# Designing a minibinder for a DUF306 domain

How does a small protein hold on to a surface that is part grease and part charge? This site, on a DUF306 domain-containing protein from Roseobacteraceae, sets a largely nonpolar helical face beside a loop bearing two arginines. Covering nonpolar atoms releases water, which usually helps, but covering charged groups is costly unless they find new partners.

Target sequence: MRGLILAGLLSALVPGAWAGMTLHPENARWVLQSMGGASVDFDASLDLTTPGTVNGKAPCNSFGGKVEGAWPDLSFGPLRMTRRACPELAQEHAFVMALQQVTQAELRDDQLVLRDAAGGELVFSPAP

Starting binder, 79 residues: GRRNIEIDVRFISKDKEAKVYVFAVLEDGEYLLLGGAKAVKRDGVFRAIVRFSVSSDTNKFVVDILFKNRIVPIPIELQ

In silico complex, binder last:
């Protein structure tokens, strides 16, 4: 039923309302592409499909925590993580520390961009 | 409350480089990464200073010293 408003029904079923409801960064999964302006050569991802919560995978460990603030002024609380070692551990720690410094979020050309107060960026693409 | 902690880590090693990371140890077997630093070697002694803020209820920590091919954990418990 396109473009029809019915008496006694919620008008929130129109396309404009659905567009605002279908794509929020906090409701998607994201794959890290770059850190500090450089492409990364390790695997890392964020899962924001649960409102108020962030979960993720870094090269060696998984992590999780709370999402604080409101778009676009988002931050992540202390991130809980496992503590296994693998060859990419130093890069993982840099990524996790960068996440804990994030203060702002932006959607840029379908990518999620997380920024700290110094202008450092983490850039993610949507997960497949 | 919260408290500010500075951990001054010093050690001797033949390794060329080392990094230091500090975690809080949680009751459920997970960890919080609180900070890290590259250790600076001077006169054969590595030194790293890691500063962070934690809840005043946090008393158990582990310091991981990362060398190229190995990790040396140092548990710390405050009273």
């Amino acid at each position: 039923m396109r473009g029809l408003i019915l008496a006694g029904l919620l008008s929130a079923l129109v396309p404009g309302a659905w567009a605002g409801m279908t794509l929020h960064p906090e409701n998607a999964r994201w794959v890290l592409q770059s850190m500090g302006g450089a492409s990364v050569d390790f695997d890392a991802s964020l899962d924001l499909t649960t409102p108020g919560t962030v979960n993720g995978k870094a090269p060696c460990n998984s992590f999780g925590g709370k999402v604080e603030g409101a778009w676009p002024d988002l931050s992540f609380g202390p991130l809980r993580m496992t503590r296994r070692a693998c060859p990419e551990l130093a890069q993982e720690h840099a990524f996790v520390m960068a996440l804990q410094q994030v203060t702002q979020a932006e959607l840029r050309d379908d990518q999620l961009v997380l920024r700290d107060a110094a202008g450092g960026e983490l850039v993610f693409s949507p997960a497949p | 409350g919260r408290r500010n902690i500075e951990i001054d880590v010093r050690f001797i090693s033949k390794d060329k480089e080392a990094k230091v990371y500090v975690f809080a140890v949680l009751e459920d077997g997970e960890y919080l990464l609180l900070g890290g630093a590259k250790a600076v070697k001077r006169d054969g002694v590595f030194r790293a200073i890691v500063r962070f803020s934690v809840s005043s209820d946090t008393n158990k920590f582990v310091v991981d010293i990362l060398f190229k091919n190995r990790i040396v954990p140092i548990p710390i418990e405050l009273q």

Every structure and every effect on binding here is computed, and none is measured. Each candidate is made from the best design so far, the incumbent, and compared with it.

At the start, the binder's Tyr21, Leu33, Leu66 and Ile71 lie against the target's helical face, which runs from Leu89 to Gln100. The binder's Glu30 and Asp64 pair with Arg80 and Arg83 in the target's loop, Pro78 to Ala85.

## Leu32 to Tyr, Asp64 to Lys, Pro73 to Asn

Q: Do these mutations favour predicted binding or disfavour it?

A: They strongly disfavour it, and no reliable pose emerges. In the incumbent, Leu32 on strand 3 rests on the target's Pro78 and Arg80, while Pro73 on strand 7 grazes Arg83. Asp64 on strand 6 forms a salt bridge with that arginine, so lysine plausibly turns attraction into repulsion, though the other mutations may contribute.

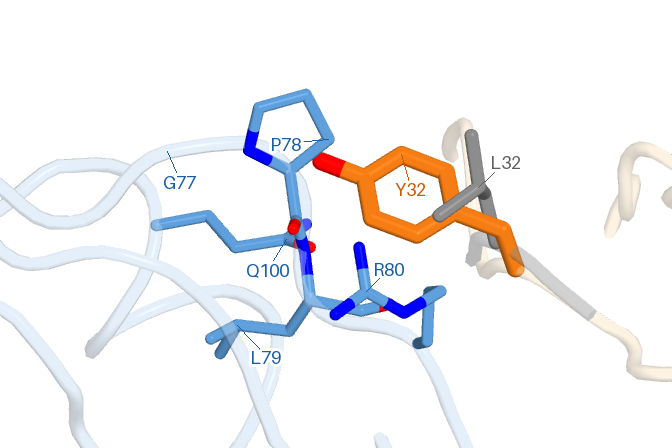
Leu32 to Tyr, overlaid on the incumbent's pose near the target's Pro78 and Arg80, with the old side chain gray, the new one orange and target residues blue. Dashes in these pictures mark polar contacts in a single prediction; a bond that most other predictions lack is treated as absent in the text.

## Leu26 to Arg, Tyr31 to Leu

Q: Is predicted binding worse or better with this pair?

A: Neither; it is about the same, and the incumbent stays. Position 26 on strand 2 loses its packing against the target's Arg80. Leu31 on strand 3 still touches Arg83, but lacks the backbone hydrogen bond Tyr31 made to Met81. New contacts from the binder's Lys19 and Val20 to the target's His93 may offset the losses.

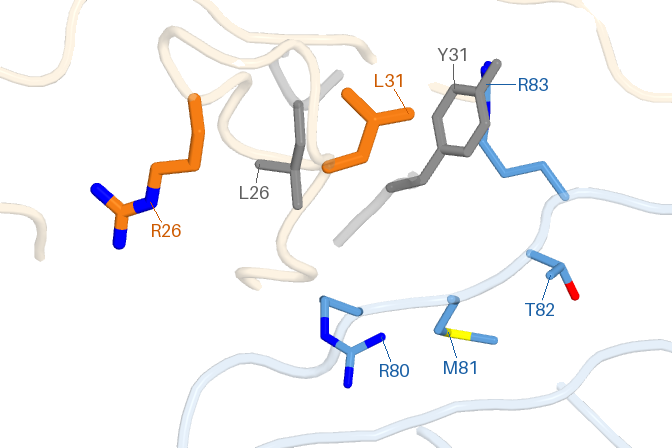
Tyr31 to Leu and Leu26 to Arg beside the target's Arg80, Met81 and Arg83.

## Asp64 to Leu, Leu66 to Ile

Q: Do these strand 6 mutations leave predicted binding intact?

A: No, they impair it severely, and the pose becomes uncertain. The binder's Leu66 packed against the target's Leu89, and isoleucine keeps that nonpolar character. Leucine at 64, however, cannot balance the charge of the target's Arg83, which makes it the likelier culprit.

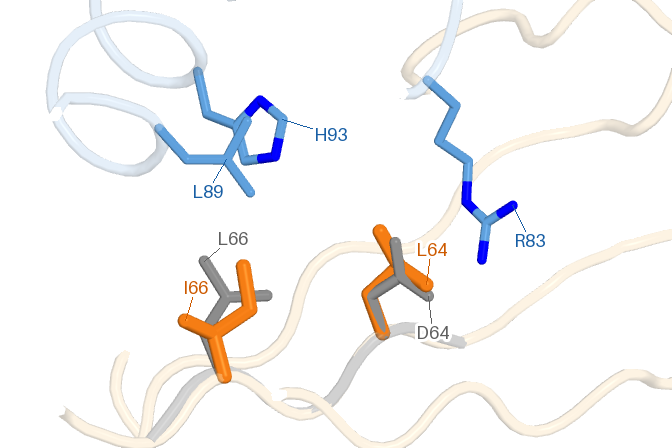
Leu66 to Ile and Asp64 to Leu, overlaid on the incumbent's pose near the target's Arg83, Leu89 and His93.

## Glu30 to Trp, Leu66 to Phe

Q: Do these two aromatics favour predicted binding or disfavour it?

A: They disfavour it. Tryptophan on strand 3 removes the salt bridge to the target's Arg80, and phenylalanine adds bulk where leucine met the target's Leu89. Either ring might fit poorly, but without a dependable pose we cannot tell which.

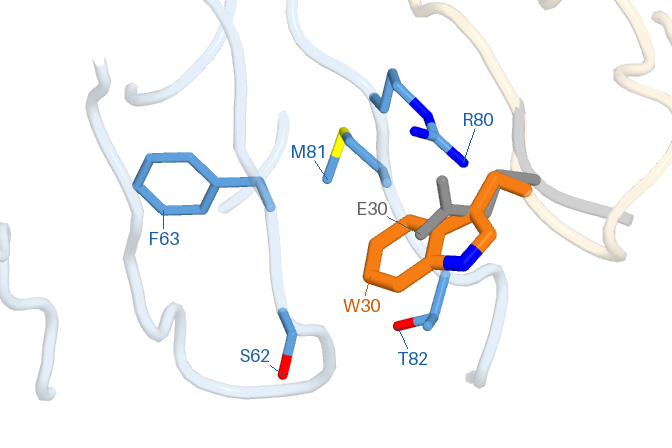
Glu30 to Trp near the target's Arg80, Met81 and Thr82.

## Tyr21 to Val, Glu30 to Arg, Gly36 to Lys

Q: Is predicted binding worse or better with these three?

A: Much worse, with no settled pose. Valine on strand 2 removes the ring that covered the target's His93 and Met97. Arginine puts a positive charge by Arg80, and lysine adds a long side chain on strand 3 where glycine just brushed Met97. Any of these could hurt.

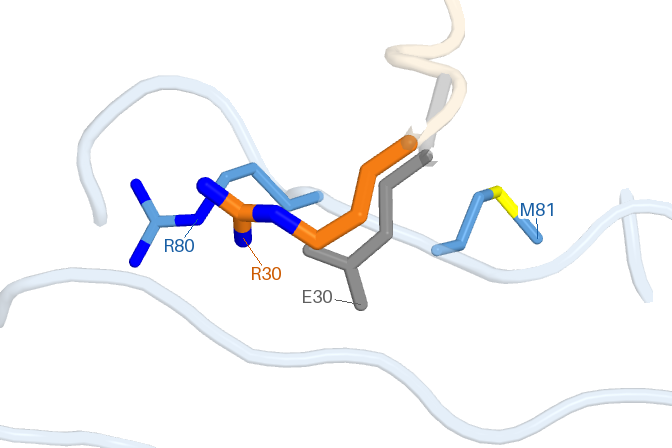
Glu30 to Arg, overlaid on the incumbent's pose beside the target's Arg80 and Met81.

## Glu30 to Gln, Leu33 to Trp

Q: Do these strand 3 mutations leave predicted binding intact?

A: No, they impair it, and the binder cannot be placed with confidence. Glutamine neutralises the partner of the target's Arg80. Leu33 nestled among the target's His93, Val96 and Met97, with a backbone hydrogen bond to Gln100, and tryptophan may be too broad for that space.

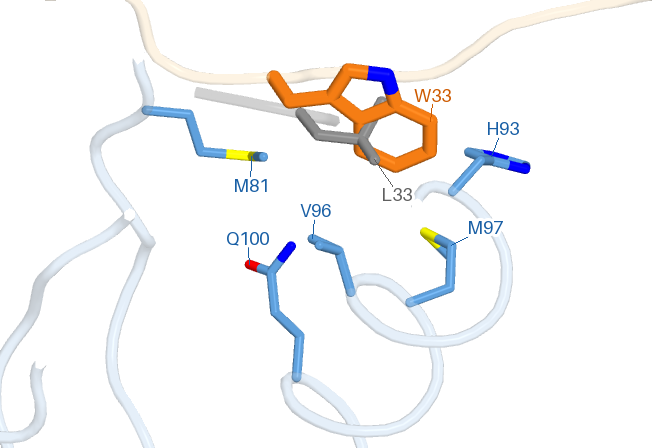
Leu33 to Trp among the target's His93, Val96, Met97 and Gln100.

## Tyr21 to Thr, Leu32 to Glu, Ile71 to Ala

Q: Does this trio favour predicted binding or disfavour it?

A: It disfavours it, leaving the pose unresolved. Threonine offers less cover for the target's His93 and Met97, and alanine on strand 7 offers less for Leu89. Glutamate could pair with Arg80, but replaces a leucine that also covered Pro78. Lost nonpolar surface is a reasonable suspect.

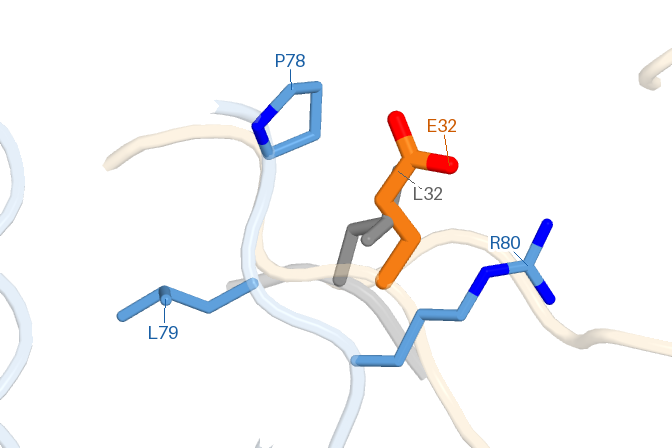
Leu32 to Glu beside the target's Pro78, Leu79 and Arg80.

## Leu32 to Thr, Leu33 to Met

Q: Is predicted binding worse or better with these neighbouring mutations?

A: Better, and both enter the new incumbent. Thr32 keeps the contact with the target's Pro78 but releases Arg80. Met33 keeps all of leucine's partners, and its flexible chain may fit them more comfortably.

Elsewhere, the binder's Asp64 gains a hydrogen bond to His93, and its Leu66 moves from Leu89 to Ala90 and His93. Its Phe23 and Val62 stop packing against Arg83. The interface adjusts widely, and neither mutation can claim the gain alone.

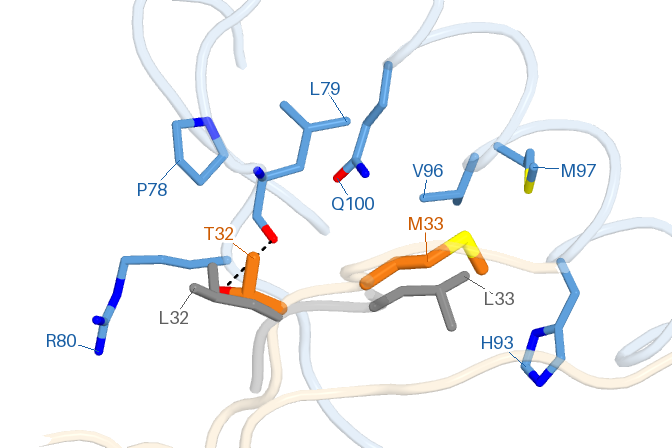
Leu33 to Met and Leu32 to Thr with the target's Pro78, Arg80, His93, Val96 and Met97.

## Gly35 to Asn, Ile71 to His

Q: Do these polar replacements leave predicted binding intact?

A: No, they impair it. Asn35 on strand 3 only skims the target's Met97, as glycine did. His71 keeps the contact with Leu89 and adds Ala85. The target's Arg83 gains hydrogen bonds from the binder's Gly29 backbone and Tyr31 but loses its salt bridge with Asp64, perhaps a poor exchange.

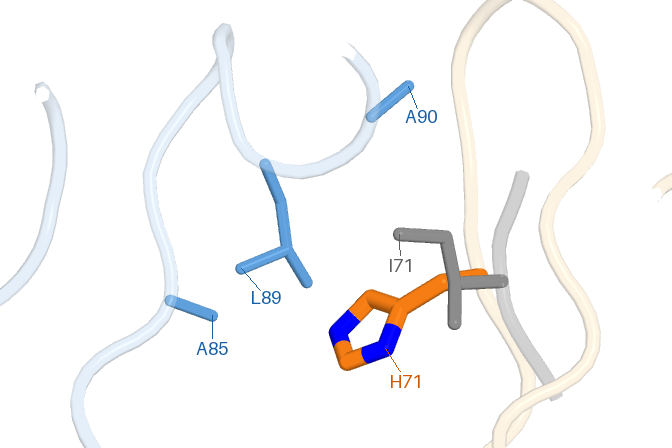
Ile71 to His near the target's Ala85, Leu89 and Ala90.

## Glu30 to Gly, Met33 to Leu, Leu66 to Gln

Q: Do these mutations favour predicted binding or disfavour it?

A: They disfavour it. Gly30 gives up the salt bridge to the target's Arg80 and the packing on Met81, while Leu33 keeps methionine's contacts. Polar Gln66 leaves Ala90 and His93 and hardly reaches Leu89. The binder's Phe23 and Asp64 also let go of His93, so a looser hold on the helix may contribute.

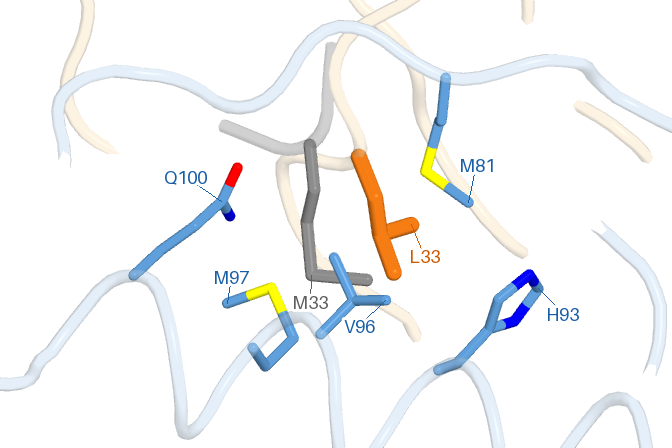
Met33 to Leu among the target's His93, Val96, Met97 and Gln100.

## Tyr21 to Thr, Leu66 to Ile

Q: Is predicted binding worse or better with this pair?

A: Far worse. Thr21 touches and hydrogen bonds to the target's His93 but no longer reaches Met97. Ile66 loses Ala90 and only brushes Leu89 and His93, and the binder's Asp64 loses its bond to His93. One new hydrogen bond apparently cannot make up for the thinner packing.

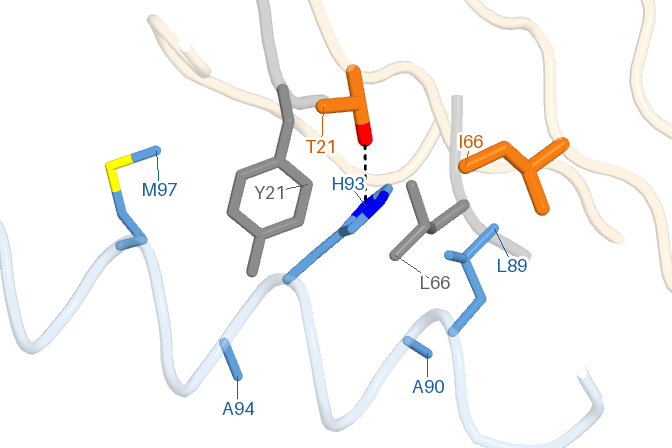
Tyr21 to Thr and Leu66 to Ile facing the target's Leu89, Ala90, His93 and Met97.

## Tyr21 to Phe

Q: Does removing this hydroxyl leave predicted binding intact?

A: No, it impairs binding. Phenylalanine packs against the target's His93 and Met97 just as tyrosine does, so the contacts do not explain the loss. Since this is a lone mutation, we can infer that the hydroxyl matters somehow.

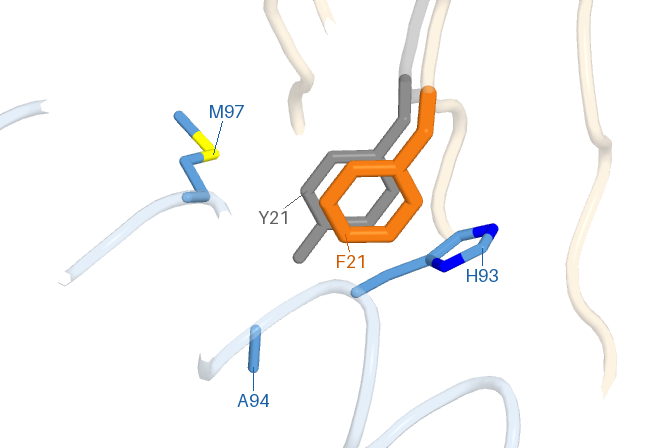
Tyr21 to Phe beside the target's His93, Ala94 and Met97.

## Lys14 to Glu, Glu30 to Leu, Gly35 to Asn

Q: Do these three favour predicted binding or disfavour it?

A: They favour it, and all pass into the incumbent. Leu30 gives up the salt bridge to the target's Arg80, keeps Met81 and adds Thr82. Position 14, in a binder loop, makes no lasting contact either way, and position 35 still just grazes Met97. Packing may be worth more at 30 than an ion pair, though the mutations are not tested separately.

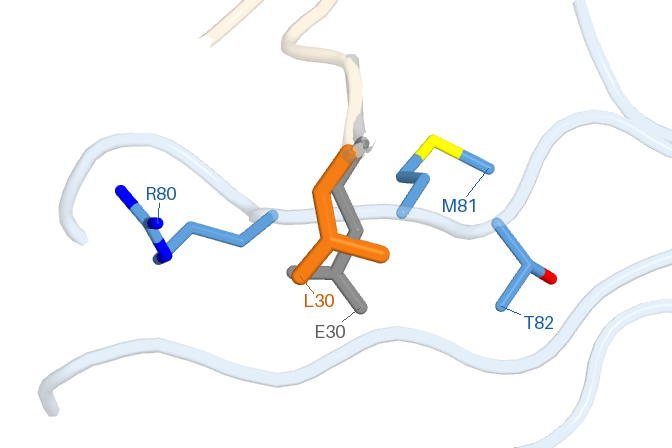
Glu30 to Leu beside the target's Arg80, Met81 and Thr82.

## Leu66 to Ile

Q: Is predicted binding worse or better with this mutation by itself?

A: Better, and Ile66 joins the incumbent. Both side chains pack against the target's Ala90 and His93, so the contacts offer no explanation. Isoleucine branches close to the backbone, which generally suits a strand. Its earlier losses came in other backgrounds and alongside mutations at binder positions 64 or 21, which now look more responsible.

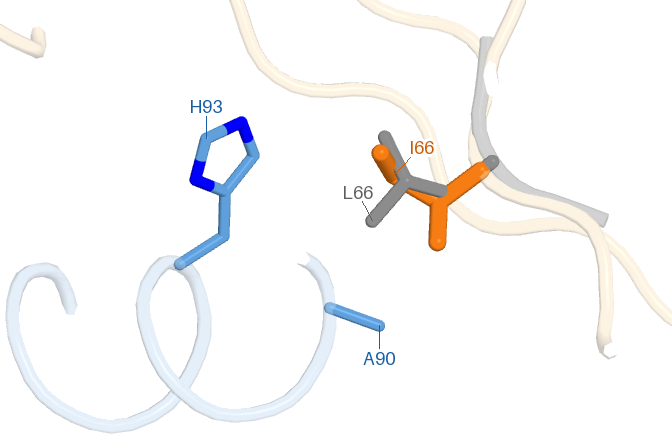
Leu66 to Ile against the target's Ala90 and His93.

## Tyr21 to His, Leu30 to Phe, Gly36 to Lys

Q: Do these mutations leave predicted binding intact?

A: No, they impair it badly, and no trustworthy pose remains. Histidine offers a smaller, more polar ring to the target's His93 and Met97. Phenylalanine enlarges the side chain that lay on Met81 and Thr82, and lysine may crowd Met97. We cannot divide the blame.

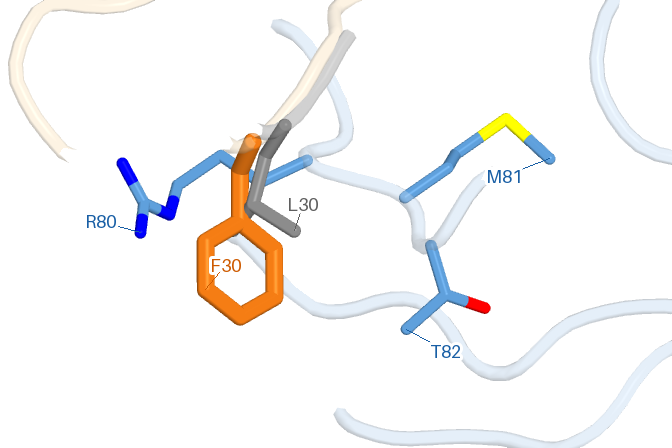
Leu30 to Phe near the target's Arg80, Met81 and Thr82.

## Tyr31 to Val, Asp64 to Trp

Q: Does this pair favour predicted binding or disfavour it?

A: It heavily disfavours it, and the binder finds no clear pose. Tyr31 lay against the target's Arg83 while its backbone bonded to Met81, and Asp64 linked Arg83 and His93. Valine shortens one partner of the arginine and tryptophan removes the other's charge, probably leaving it poorly accommodated.

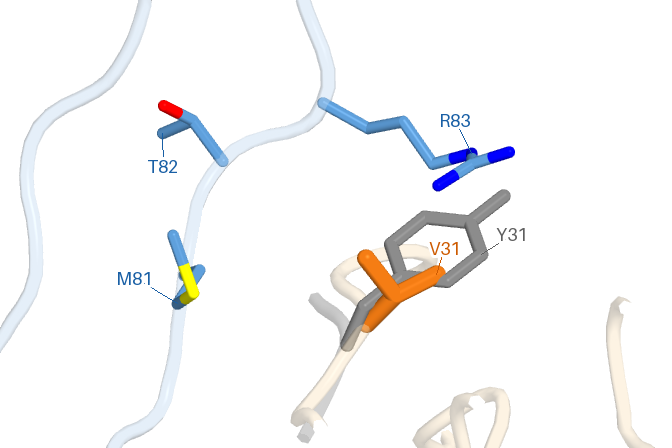
Tyr31 to Val, overlaid on the incumbent's pose near the target's Met81, Thr82 and Arg83.

## Tyr31 to Leu, Asn35 to Lys

Q: Is predicted binding worse or better with these strand 3 mutations?

A: Worse. Leu31 keeps both the backbone bond to the target's Met81 and the packing on Arg83, and Lys35 remains marginal to Met97. The binder's Asp64, although unchanged, gains packing on His93 and loses its salt bridge to Arg83. That indirect loss may be the cause.

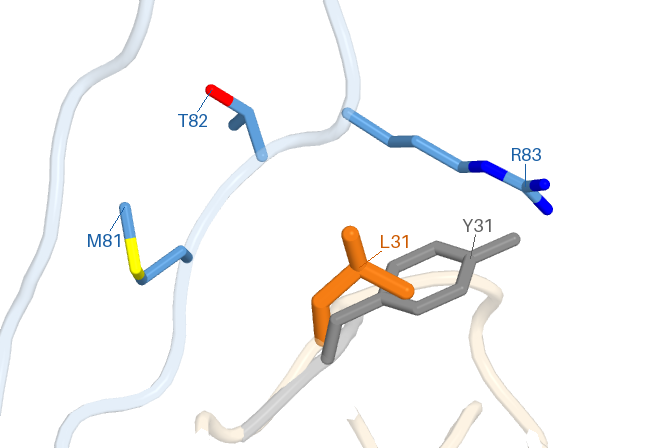
Tyr31 to Leu beside the target's Met81, Thr82 and Arg83.

## Ile71 to His, Pro73 to Ser

Q: Do these strand 7 mutations leave predicted binding intact?

A: Yes, and they improve it, so both are carried forward. His71 packs against the target's Leu89 as isoleucine did. Proline scarcely met Arg83, whereas serine hydrogen bonds to it. Unlike the earlier His71 candidate, this one keeps the binder's Asp64 salt bridge. The added bond may help, though serine is not tested alone.

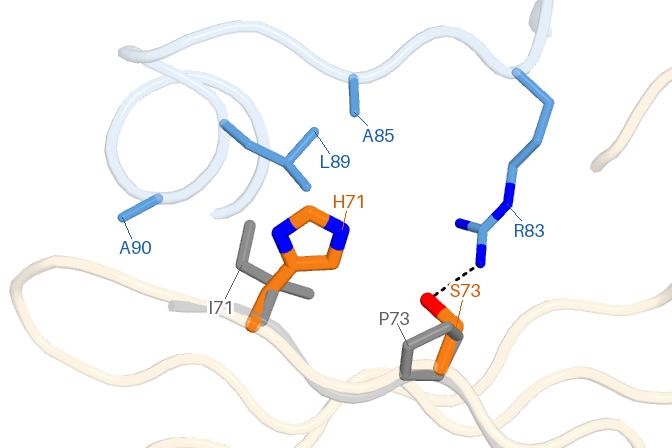
Ile71 to His and Pro73 to Ser near the target's Arg83, Ala85 and Leu89.

## Tyr31 to Asp

Q: Does an acid here favour predicted binding or disfavour it?

A: It sharply disfavours it. Asp31 keeps tyrosine's contacts with the target's Met81 and Arg83 and even adds a salt bridge to the latter. But the pose shifts, and Arg83 loses both its packing with the binder's Val62 and its hydrogen bond with Ser73. The new ion pair seems to disrupt an arrangement that already suited the arginine.

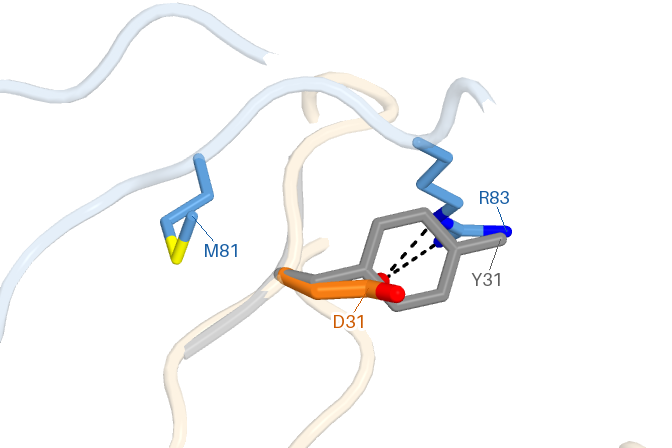
Tyr31 to Asp beside the target's Met81 and Arg83.

## The resulting design

The best design overall carries Lys14 to Glu, Glu30 to Leu, Leu32 to Thr, Leu33 to Met, Gly35 to Asn, Leu66 to Ile, Ile71 to His and Pro73 to Ser. It is predicted to bind far better than the start, with a confidently modelled interface.

Final sequence: GRRNIEIDVRFISEDKEAKVYVFAVLEDGLYTMLNGAKAVKRDGVFRAIVRFSVSSDTNKFVVDIIFKNRHVSIPIELQ

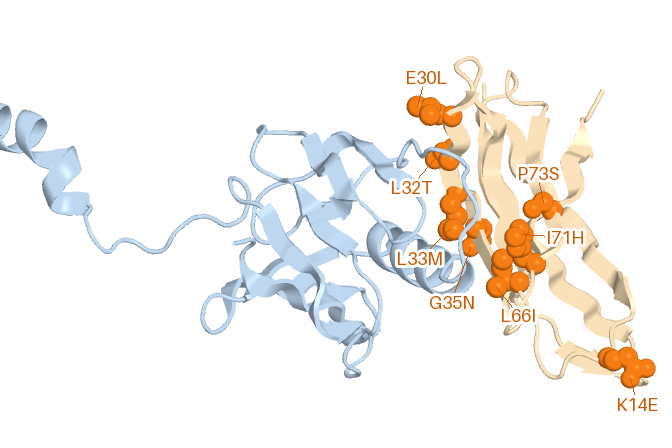
The whole final complex, with the target pale blue, the binder pale orange and side chains that differ from the start as orange spheres.

## What this target wants

Around the target's Arg83, the predictions favour one acid with neutral support: the binder's Asp64 supplies the salt bridge, Tyr31 and Val62 the packing, and Ser73 a hydrogen bond. Asp64 also bonds to His93. Every candidate that replaces Asp64 or loses its bridge fares worse.

On the helix, they favour tyrosine at binder position 21 over His93 and Met97, with Phe23 also on His93. They favour a flexible nonpolar side chain such as Met33 among His93, Val96 and Met97, and isoleucine at 66 against Ala90 and His93. Histidine can serve at 71 against Leu89.

Along the target's loop, they favour moderate side chains and backbone hydrogen bonds. The binder's Leu30 covers Met81 and Thr82, Tyr31 bonds backbone to backbone with Met81, and Thr32 bonds to the backbone of Leu79. Arg80 needs no acid at position 30, and in the final model it meets the binder's Leu26 and Asp28.

The predictions argue most directly against phenylalanine at 21 and aspartate at 31, each tested alone. From combined mutations, they also caution against smaller side chains at 21, large rings at 30, 33, 64 or 66, and positive charges at 30, 36 or 64.